Designing a nanobody against a Polaribacter phosphohydrolase

The target, a metal-dependent HD superfamily phosphohydrolase from Polaribacter: MLNLAKENEAFINDLDEVLFAIWFHDIIYKSRSKRNEKRSAKYALKKLKKFNFKELKKDKISNLILSTQKHKIIVDEDLDNAFLLDFDLAILGQNWDLYEDYTQKIRKEYRMFPNFLYIPARKKVLQGFLNREKLFFTEKYQDLFEQQARENLLKELNSYN

The starting nanobody: QVQLQESGGGLVQAGGSLRLSCAASGRTEDIDYMGWYRQAPGKERELVATISSDGSTNYADSVRGRFTIARDNAKNTVYLQMNSLNPEDTAVYYCNAIILGSRSGRMLDYWGQGTQVTVSS

Modelled complex:
């Protein structure tokens, strides 16, 4: 995600805020649940206060981190939130082997849920994506990944019969 | 958002009974499953019982016939009646709610803070 932010810095209004949100998201989110995302936002705000970075928009950083939990734009004053969410979904548009590895990691994250619960839930999530007019918020990421992501999602969905 | 508040845990002698309650608040109309999970020290959290929005129930084999899950739709509350308790039922019990088909690209799972159940021999 950091490399994607740097490749797109010309389109990002508040680059430091986006980079900070990515950094906290990546550090804390590795063995994640949805509750970890709230902890990341709270932790980031606490660290920012201790370092007294007055130039940083601390509320924007917190809202950017929280937006990844629901995959919904919270900060709509510019394109920064849209790009952050597209960076987060970029894995969906990778080749099938990288996508399949990602799906196995997701299954392991939810391993407390037996298949009779997990599979209907996962199928509904995949259908929800496929029912969207566009998966990615920015035109750049739509051009790069939209078709491959839809192919990956459909292939996974069909794997559940 | 959904918030879950558990109650009813405590200490009980083997062979006894407890009733756990979980009150849901917030966006409760979209909940597809509610359930109870438990975690004993040094073990992973495991399913105990679930109830779907249509009233269908499922139980872990270890509790089948002893535990009953029920829902009070008027109060948005789910109960777990635990009978014939044995020391192996000792754990922190967590209420869970699941909303399927979320916009986040992940399943939305909500958890309570947990309530301790201790069964003494």
């Amino acid at each position: 995600m950091l490399n994607l932010a740097k490749e797109n810095e010309a389109f990002i209004n508040d680059l430091d805020e986006v980079l900070f949100a990515i950094w906290f998201h990546d550090i804390i989110y590795k063995s994640r649940s949805k509750r970890n995302e709230k902890r990341s936002a709270k932790y980031a705000l606490k660290k920012l206060k201790k370092f007294n970075f007055k130039e940083l928009k601390k509320d924007k950083i917190s809202n950017l981190i929280l937006s990844t939990q629901k995959h919904k734009i919270i900060v709509d004053e510019d394109l920064d939130n849209a790009f952050l969410l597209d960076f987060d979904l970029a894995i969906l548009g990778q080749n099938w082997d990288l996508y399949e590895d990602y799906t196995q990691k997701i299954r392991k994250e939810y391993r407390m849920f037996p298949n009779f619960l997990y599979i209907p839930a996962r199928k509904k999530v995949l259908q929800g994506f496929l029912n969207r007019e566009k998966l990615f918020f920015t035109e750049k990421y739509q051009d790069l990944f939209e078709q491959q992501a839809r192919e990956n999602l459909l292939k996974e969905l069909n794997s559940y019969n | 958002q959904v918030q879950l508040q558990e109650s009813g845990g405590g200490l009980v002698q083997a062979g006894g009974s407890l009733r756990l309650s979980c009150a849901a608040s917030g966006r409760t109309e979209d909940i597809d499953y509610m359930g109870w999970y438990r975690q004993a020290p040094g073990k992973e959290r495991e399913l105990v019982a679930t109830i779907s929005s249509d009233g269908s129930t499922n139980y872990a084999d270890s509790v089948r016939g002893r535990f009953t899950i029920a829902r009070d739709n008027a109060k948005n509350t789910v109960y777990l009646q635990m009978n014939s308790l044995n020391p192996e039922d000792t754990a922190v019990y967590y209420c869970n709610a699941i909303i399927l088909g979320s916009r986040s690209g992940r399943m939305l799972d909500y958890w309570g803070q947990g309530t301790q159940v201790t069964v003494s021999s």

At the starting site, binder Y37, I98, M107, D109 and W111 surround target F113, while binder Y33 and N58 meet target L117 and F116, respectively. Every structure and binding outcome here comes from computation, not experiment.

Numbering is sequential along each chain, without an antibody scheme, and residues belong to the binder unless marked as the target's. Each variant is built on the working design, the best so far.

Problem: What does R106F+D109W, placing two aromatics in CDR3, do?

Solution: Computed binding goes down, and no reliable pose emerges. R106 originally forms a salt bridge with target E109, and D109 rests against target F113. Phenylalanine cannot keep that bridge, though either mutation could be responsible.

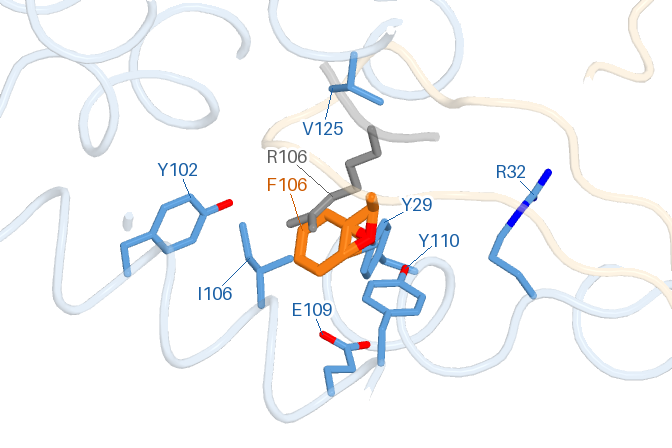
R106F with target R32 and E109; the old side chain is gray, the new one orange and target residues blue. Each close-up shows one of several predicted models, with close polar atoms joined by dashes; some don't hold up in repeat predictions, and the text doesn't count them.

Problem: How does R103F in CDR3 fare?

Solution: Predicted binding is essentially unchanged. R103 lies near the like-charged target K72 and hydrogen-bonds through its backbone to target R132. F103 instead meets target H25 and Y29, but the shifted pose loses the salt bridge from E44 to target R111, perhaps cancelling any gain.

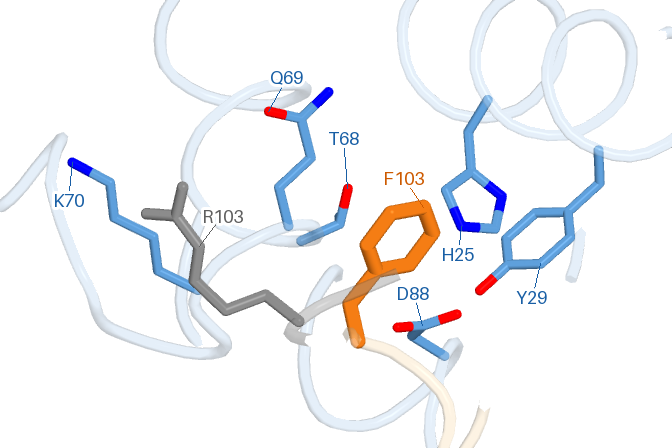
R103F with target H25 and Y29, the old binder overlaid on the new pose.

Problem: What about Y33R+L100I+R106S, spanning CDR1 and CDR3?

Solution: The variant is predicted to bind worse. It alters residues that touch target L117, A121 and E109, and its own placement is too uncertain to show which change matters.

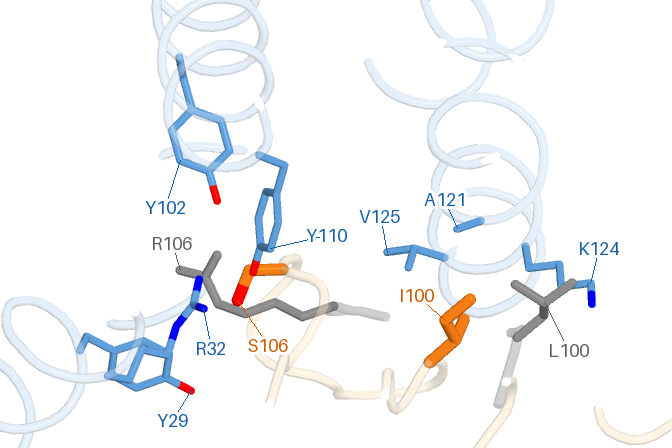
R106S and L100I with target Y29, Y102, A121 and K124.

Problem: What happens with two histidines, Y33H+R106H?

Solution: Computed binding holds level. H33 still touches target L117. As the pose shifts, H106 trades the salt bridge for packing against target Y29 and I106 and a hydrogen bond to target Y102, plausibly an even exchange for a polar ring.

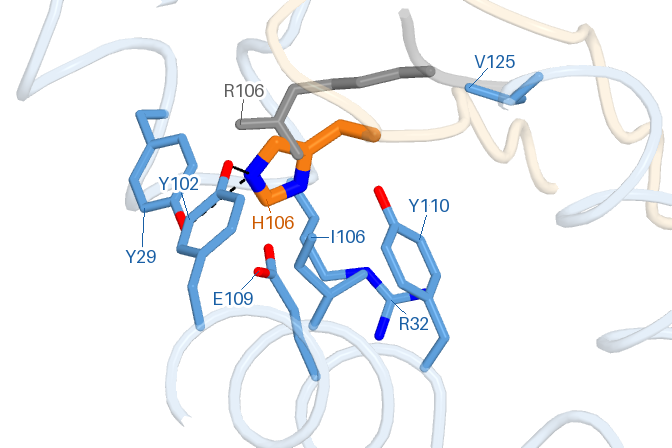
R106H with target Y29, Y102 and I106.

Problem: Does Y110W, a larger ring in the binder's CDR3, matter?

Solution: Predicted binding stays about the same. Neither ring makes steady contact with the target, so the added surface probably goes unused.

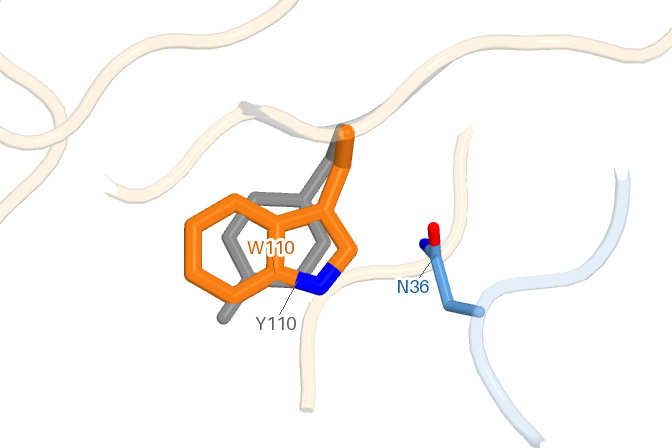
Binder Y110W with target N36.

Problem: How does CDR3 respond to N96Y+L100I+R103F?

Solution: Computed binding hardly moves. Y96 lies against target F113 and L117 and I100 adds target V125, while F103 only grazes the surface. The shifted pose costs W111 its contact with target F113, so gains and losses may balance.

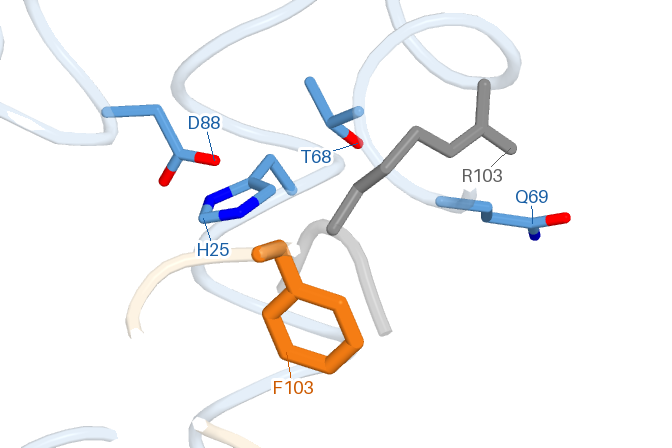
R103F with target H25, T68, Q69 and D88, the old binder overlaid on the new pose.

Problem: What follows from Y33F+R103G+M107F?

Solution: Predicted binding is much as before. F33 keeps target L117. In CDR3, M107 touches target Y110, F113 and A121, whereas F107 leaves target F113 and adds target Y118, R122 and V125. G103 makes little contact and D109 loses target F113, possibly offsetting the ring's wider reach.

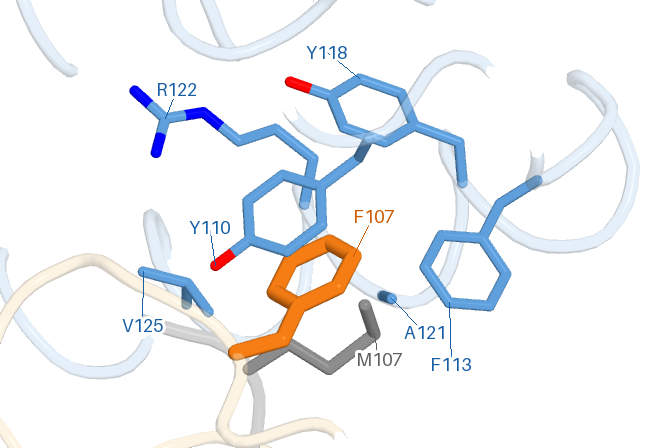
M107F with target Y110, F113, Y118 and A121.

Problem: Where does D32E+Y33H+D109P lead?

Solution: The combination is computed to be unfavorable, with no dependable pose. D32 has no steady contact to lose, and H33 is tolerated in an earlier variant. Suspicion therefore falls on proline constraining the backbone beside target F113, although its effect is not isolated.

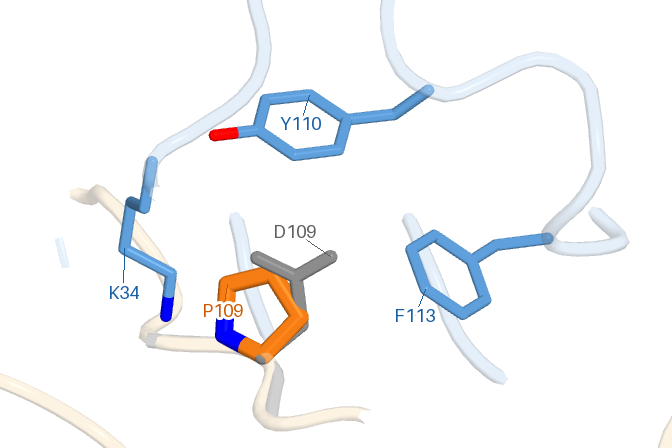
D109P with target K34, Y110 and F113.

Problem: What does the single mutation M107N do?

Solution: Predicted binding is reduced, and the binder cannot be placed with confidence. Methionine lies among target Y110, F113 and A121, a largely nonpolar patch that probably suits a short, polar amide poorly.

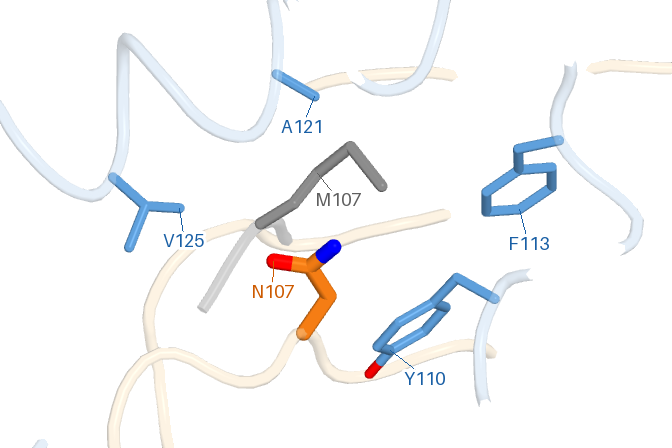
M107N with target Y110, F113 and A121.

Problem: And Y33D+D109G?

Solution: Computed binding goes down sharply, leaving no trustworthy pose. A charge replaces the ring against target L117, and glycine removes the side chain against target F113. Either could undermine the hydrophobic packing.

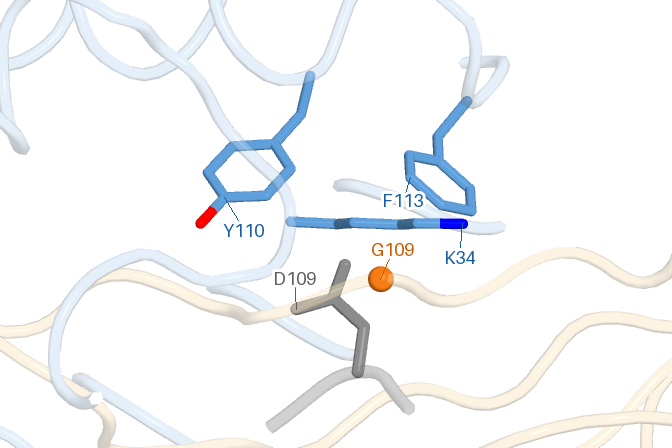
D109G with target K34, Y110 and F113.

Problem: Still on the starting sequence, what does S104R in CDR3 bring?

Solution: Computed binding goes up, and this becomes the working design. Serine only brushes the target, whereas arginine reaches target M1, forms a salt bridge with target D88 and hydrogen-bonds through its backbone to target Y102. Length and charge plausibly help. The pose also shifts, pairing D30 with target K70.

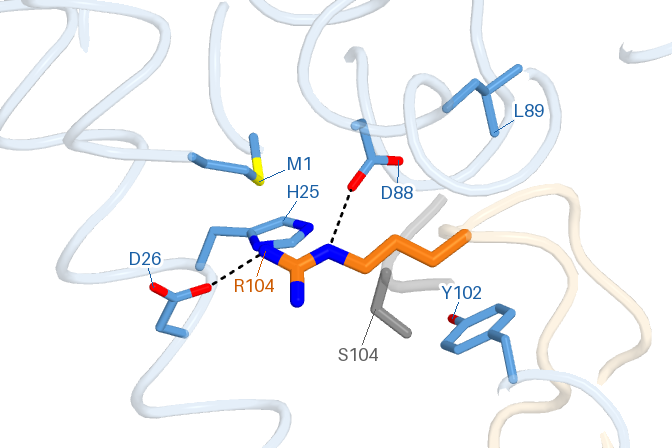
S104R with target M1, D88 and Y102, the old binder overlaid on the new pose.

Problem: With R104 in place, how does N58H+R103F fare?

Solution: It is predicted to bind worse. In CDR2, H58 keeps the contact with target F116. R103 now hydrogen-bonds to target H25, and phenylalanine preserves the packing there without those bonds. That loss may explain the decline, though Y33 also leaves target A121.

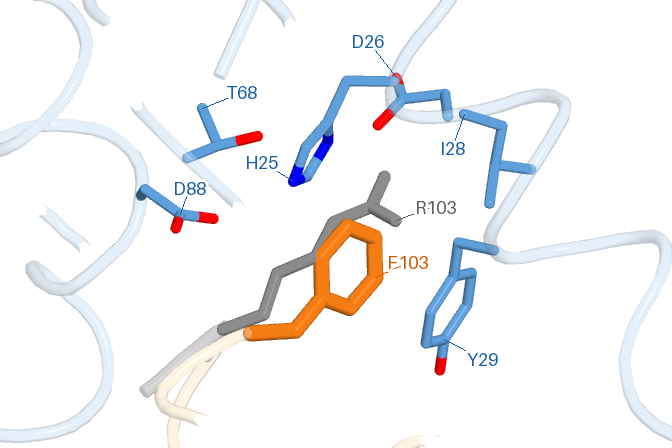
R103F with target H25 and Y29.

Problem: What does M107F do alone?

Solution: Predicted binding is effectively unchanged, so methionine stays. Both residues contact target Y110 and Y118. The ring exchanges target F113 for target A121 and V125, apparently a comparable nonpolar fit.

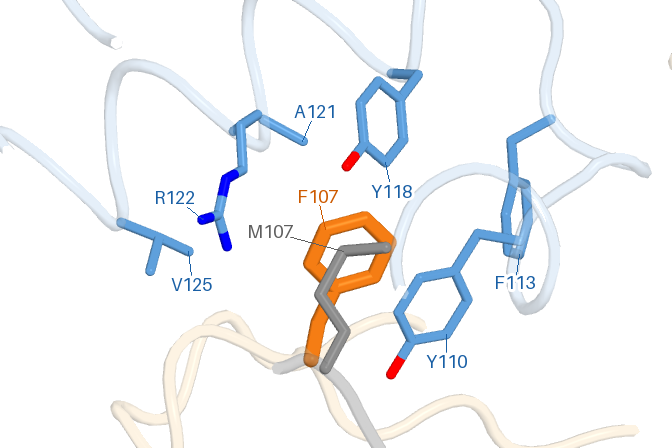
M107F with target Y110, Y118, A121 and V125.

Problem: What about S52L+N58H+R103F, across CDR2 and CDR3?

Solution: Predicted binding is improved, and all three mutations join the working design. Since the pair without S52L is computed to be unfavorable, leucine makes the difference in this combination. Yet it only skims target L117, so its effect may come through the altered pose: F103 moves to target Q69, T50 meets target F116, and E44 regains its salt bridge with target R111.

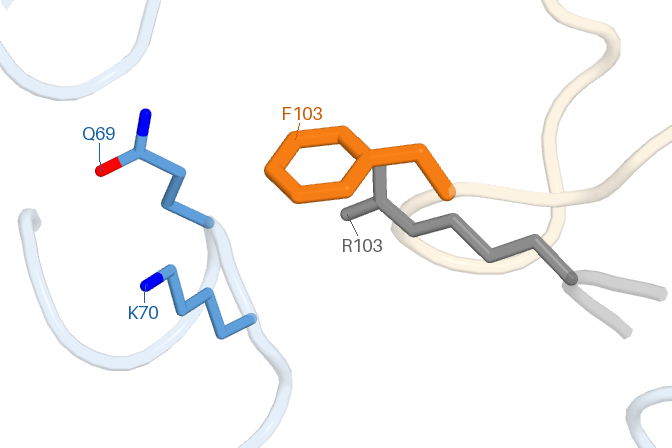
R103F with target Q69 and K70, the old binder overlaid on the new pose.

Problem: How does Y33F+G105L+M107F compare?

Solution: Computed binding goes down. F33 and F107 keep their predecessors' partners, and L105 reaches target L89, L92 and F129, whereas glycine makes little contact. However, L100, S102 and F103 lose target P120, V125 and Q69, respectively. The added bulk may disturb the rest of the loop.

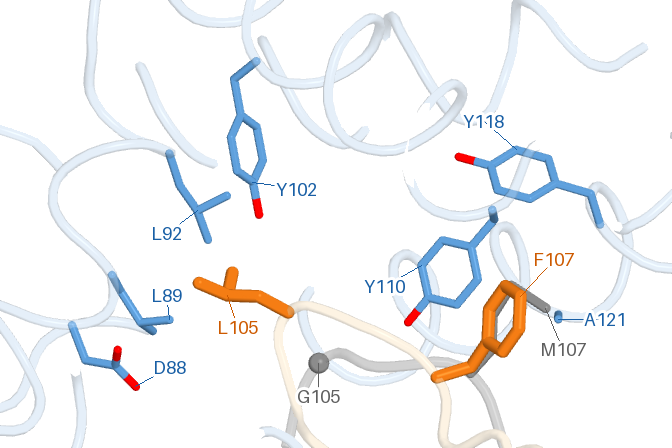
M107F and G105L with target L89, L92, Y110 and Y118.

Problem: What comes of the adjacent mutations M107F+L108P?

Solution: This variant is predicted to bind better and becomes the working design. F107 retains target Y110, F113, Y118 and A121 and adds a backbone hydrogen bond to target Y110, which R106 now touches too. Position 108 has no steady contact before or after, so proline may act by shaping the loop.

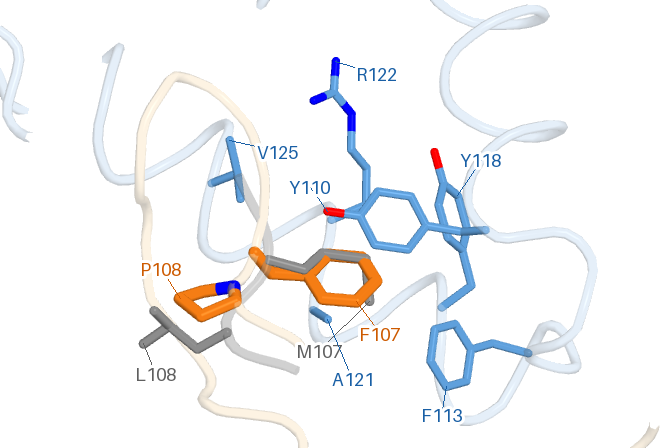
M107F and L108P with target Y110, F113, Y118 and A121.

Problem: What does H58Y+F107S do?

Solution: Predicted binding is greatly reduced, and the pose is unresolved. Small, polar serine is unlikely to replace a ring among the target's aromatics, echoing M107N. A larger ring beside target F116 could also contribute.

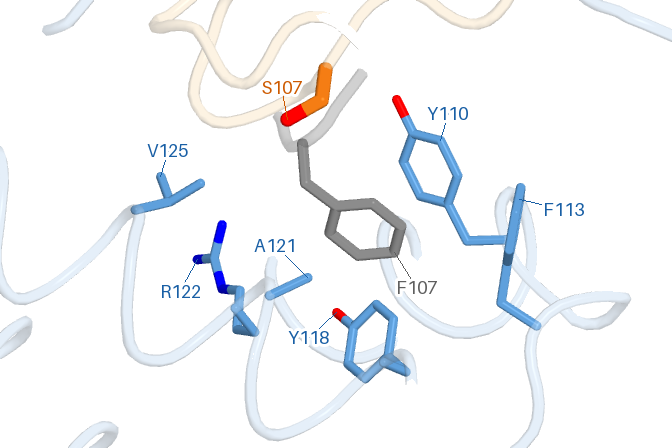
F107S with target Y110, F113 and Y118.

Problem: What if F107M restores the original methionine?

Solution: Computed binding falls steeply, with no convincing pose, so phenylalanine stays. The two residues perform alike in an earlier design containing L108, which suggests that a loop constrained by P108 depends on the ring. Contacts alone do not explain so large a drop.

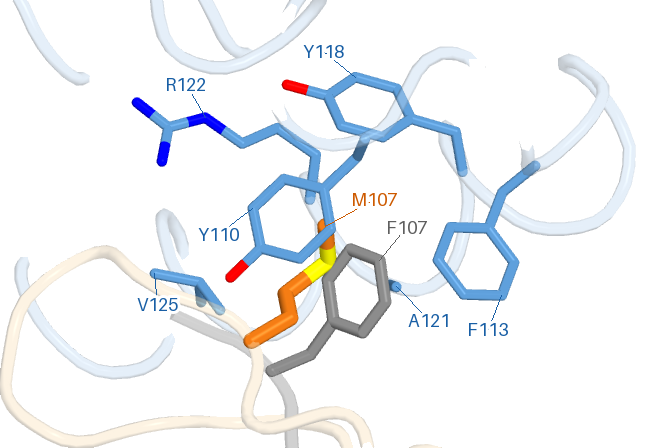
F107M with target Y110, F113, Y118 and A121.

The best design overall carries S52L+N58H+R103F+S104R+M107F+L108P. It is predicted to bind far better than the start, with moderate confidence in the modelled interface.

Its sequence: QVQLQESGGGLVQAGGSLRLSCAASGRTEDIDYMGWYRQAPGKERELVATILSDGSTHYADSVRGRFTIARDNAKNTVYLQMNSLNPEDTAVYYCNAIILGSFRGRFPDYWGQGTQVTVSS

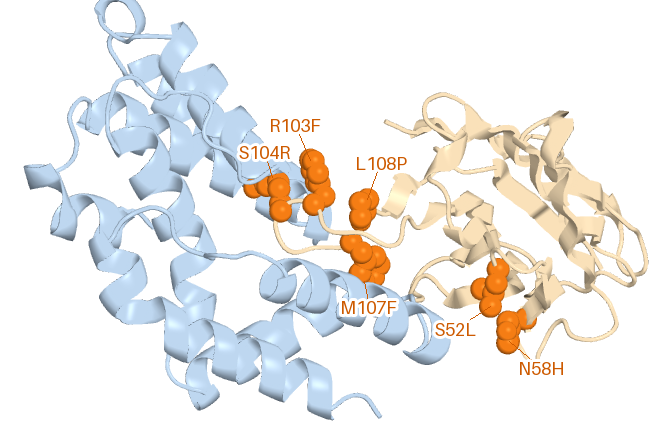
The final complex, with the target pale blue, the binder pale orange and side chains that differ from the start as orange spheres.

What, then, does this target want? The predictions favor broad nonpolar cover over target F113, F116 and L117, supplied by residues including Y33, Y37, L47, I98 and W111. Position 107 needs a large hydrophobic side chain against target Y110 and Y118, with phenylalanine preferred when proline follows it.

They also favor arginine at 104, which first pairs with target D88 but finally hydrogen-bonds to target H25. R106 and D109 supply salt bridges to target E109 and R32, respectively, although neither is tested alone. H58 and F103 are favored together with L52.

The predictions argue against small polar residues at 107 and, less certainly because the mutations come in groups, against charge at 33, bulk at 105 and replacing D109. Extra contacts alone do not ensure better computed binding, and a mutation deserves another look whenever its neighbors or the pose change.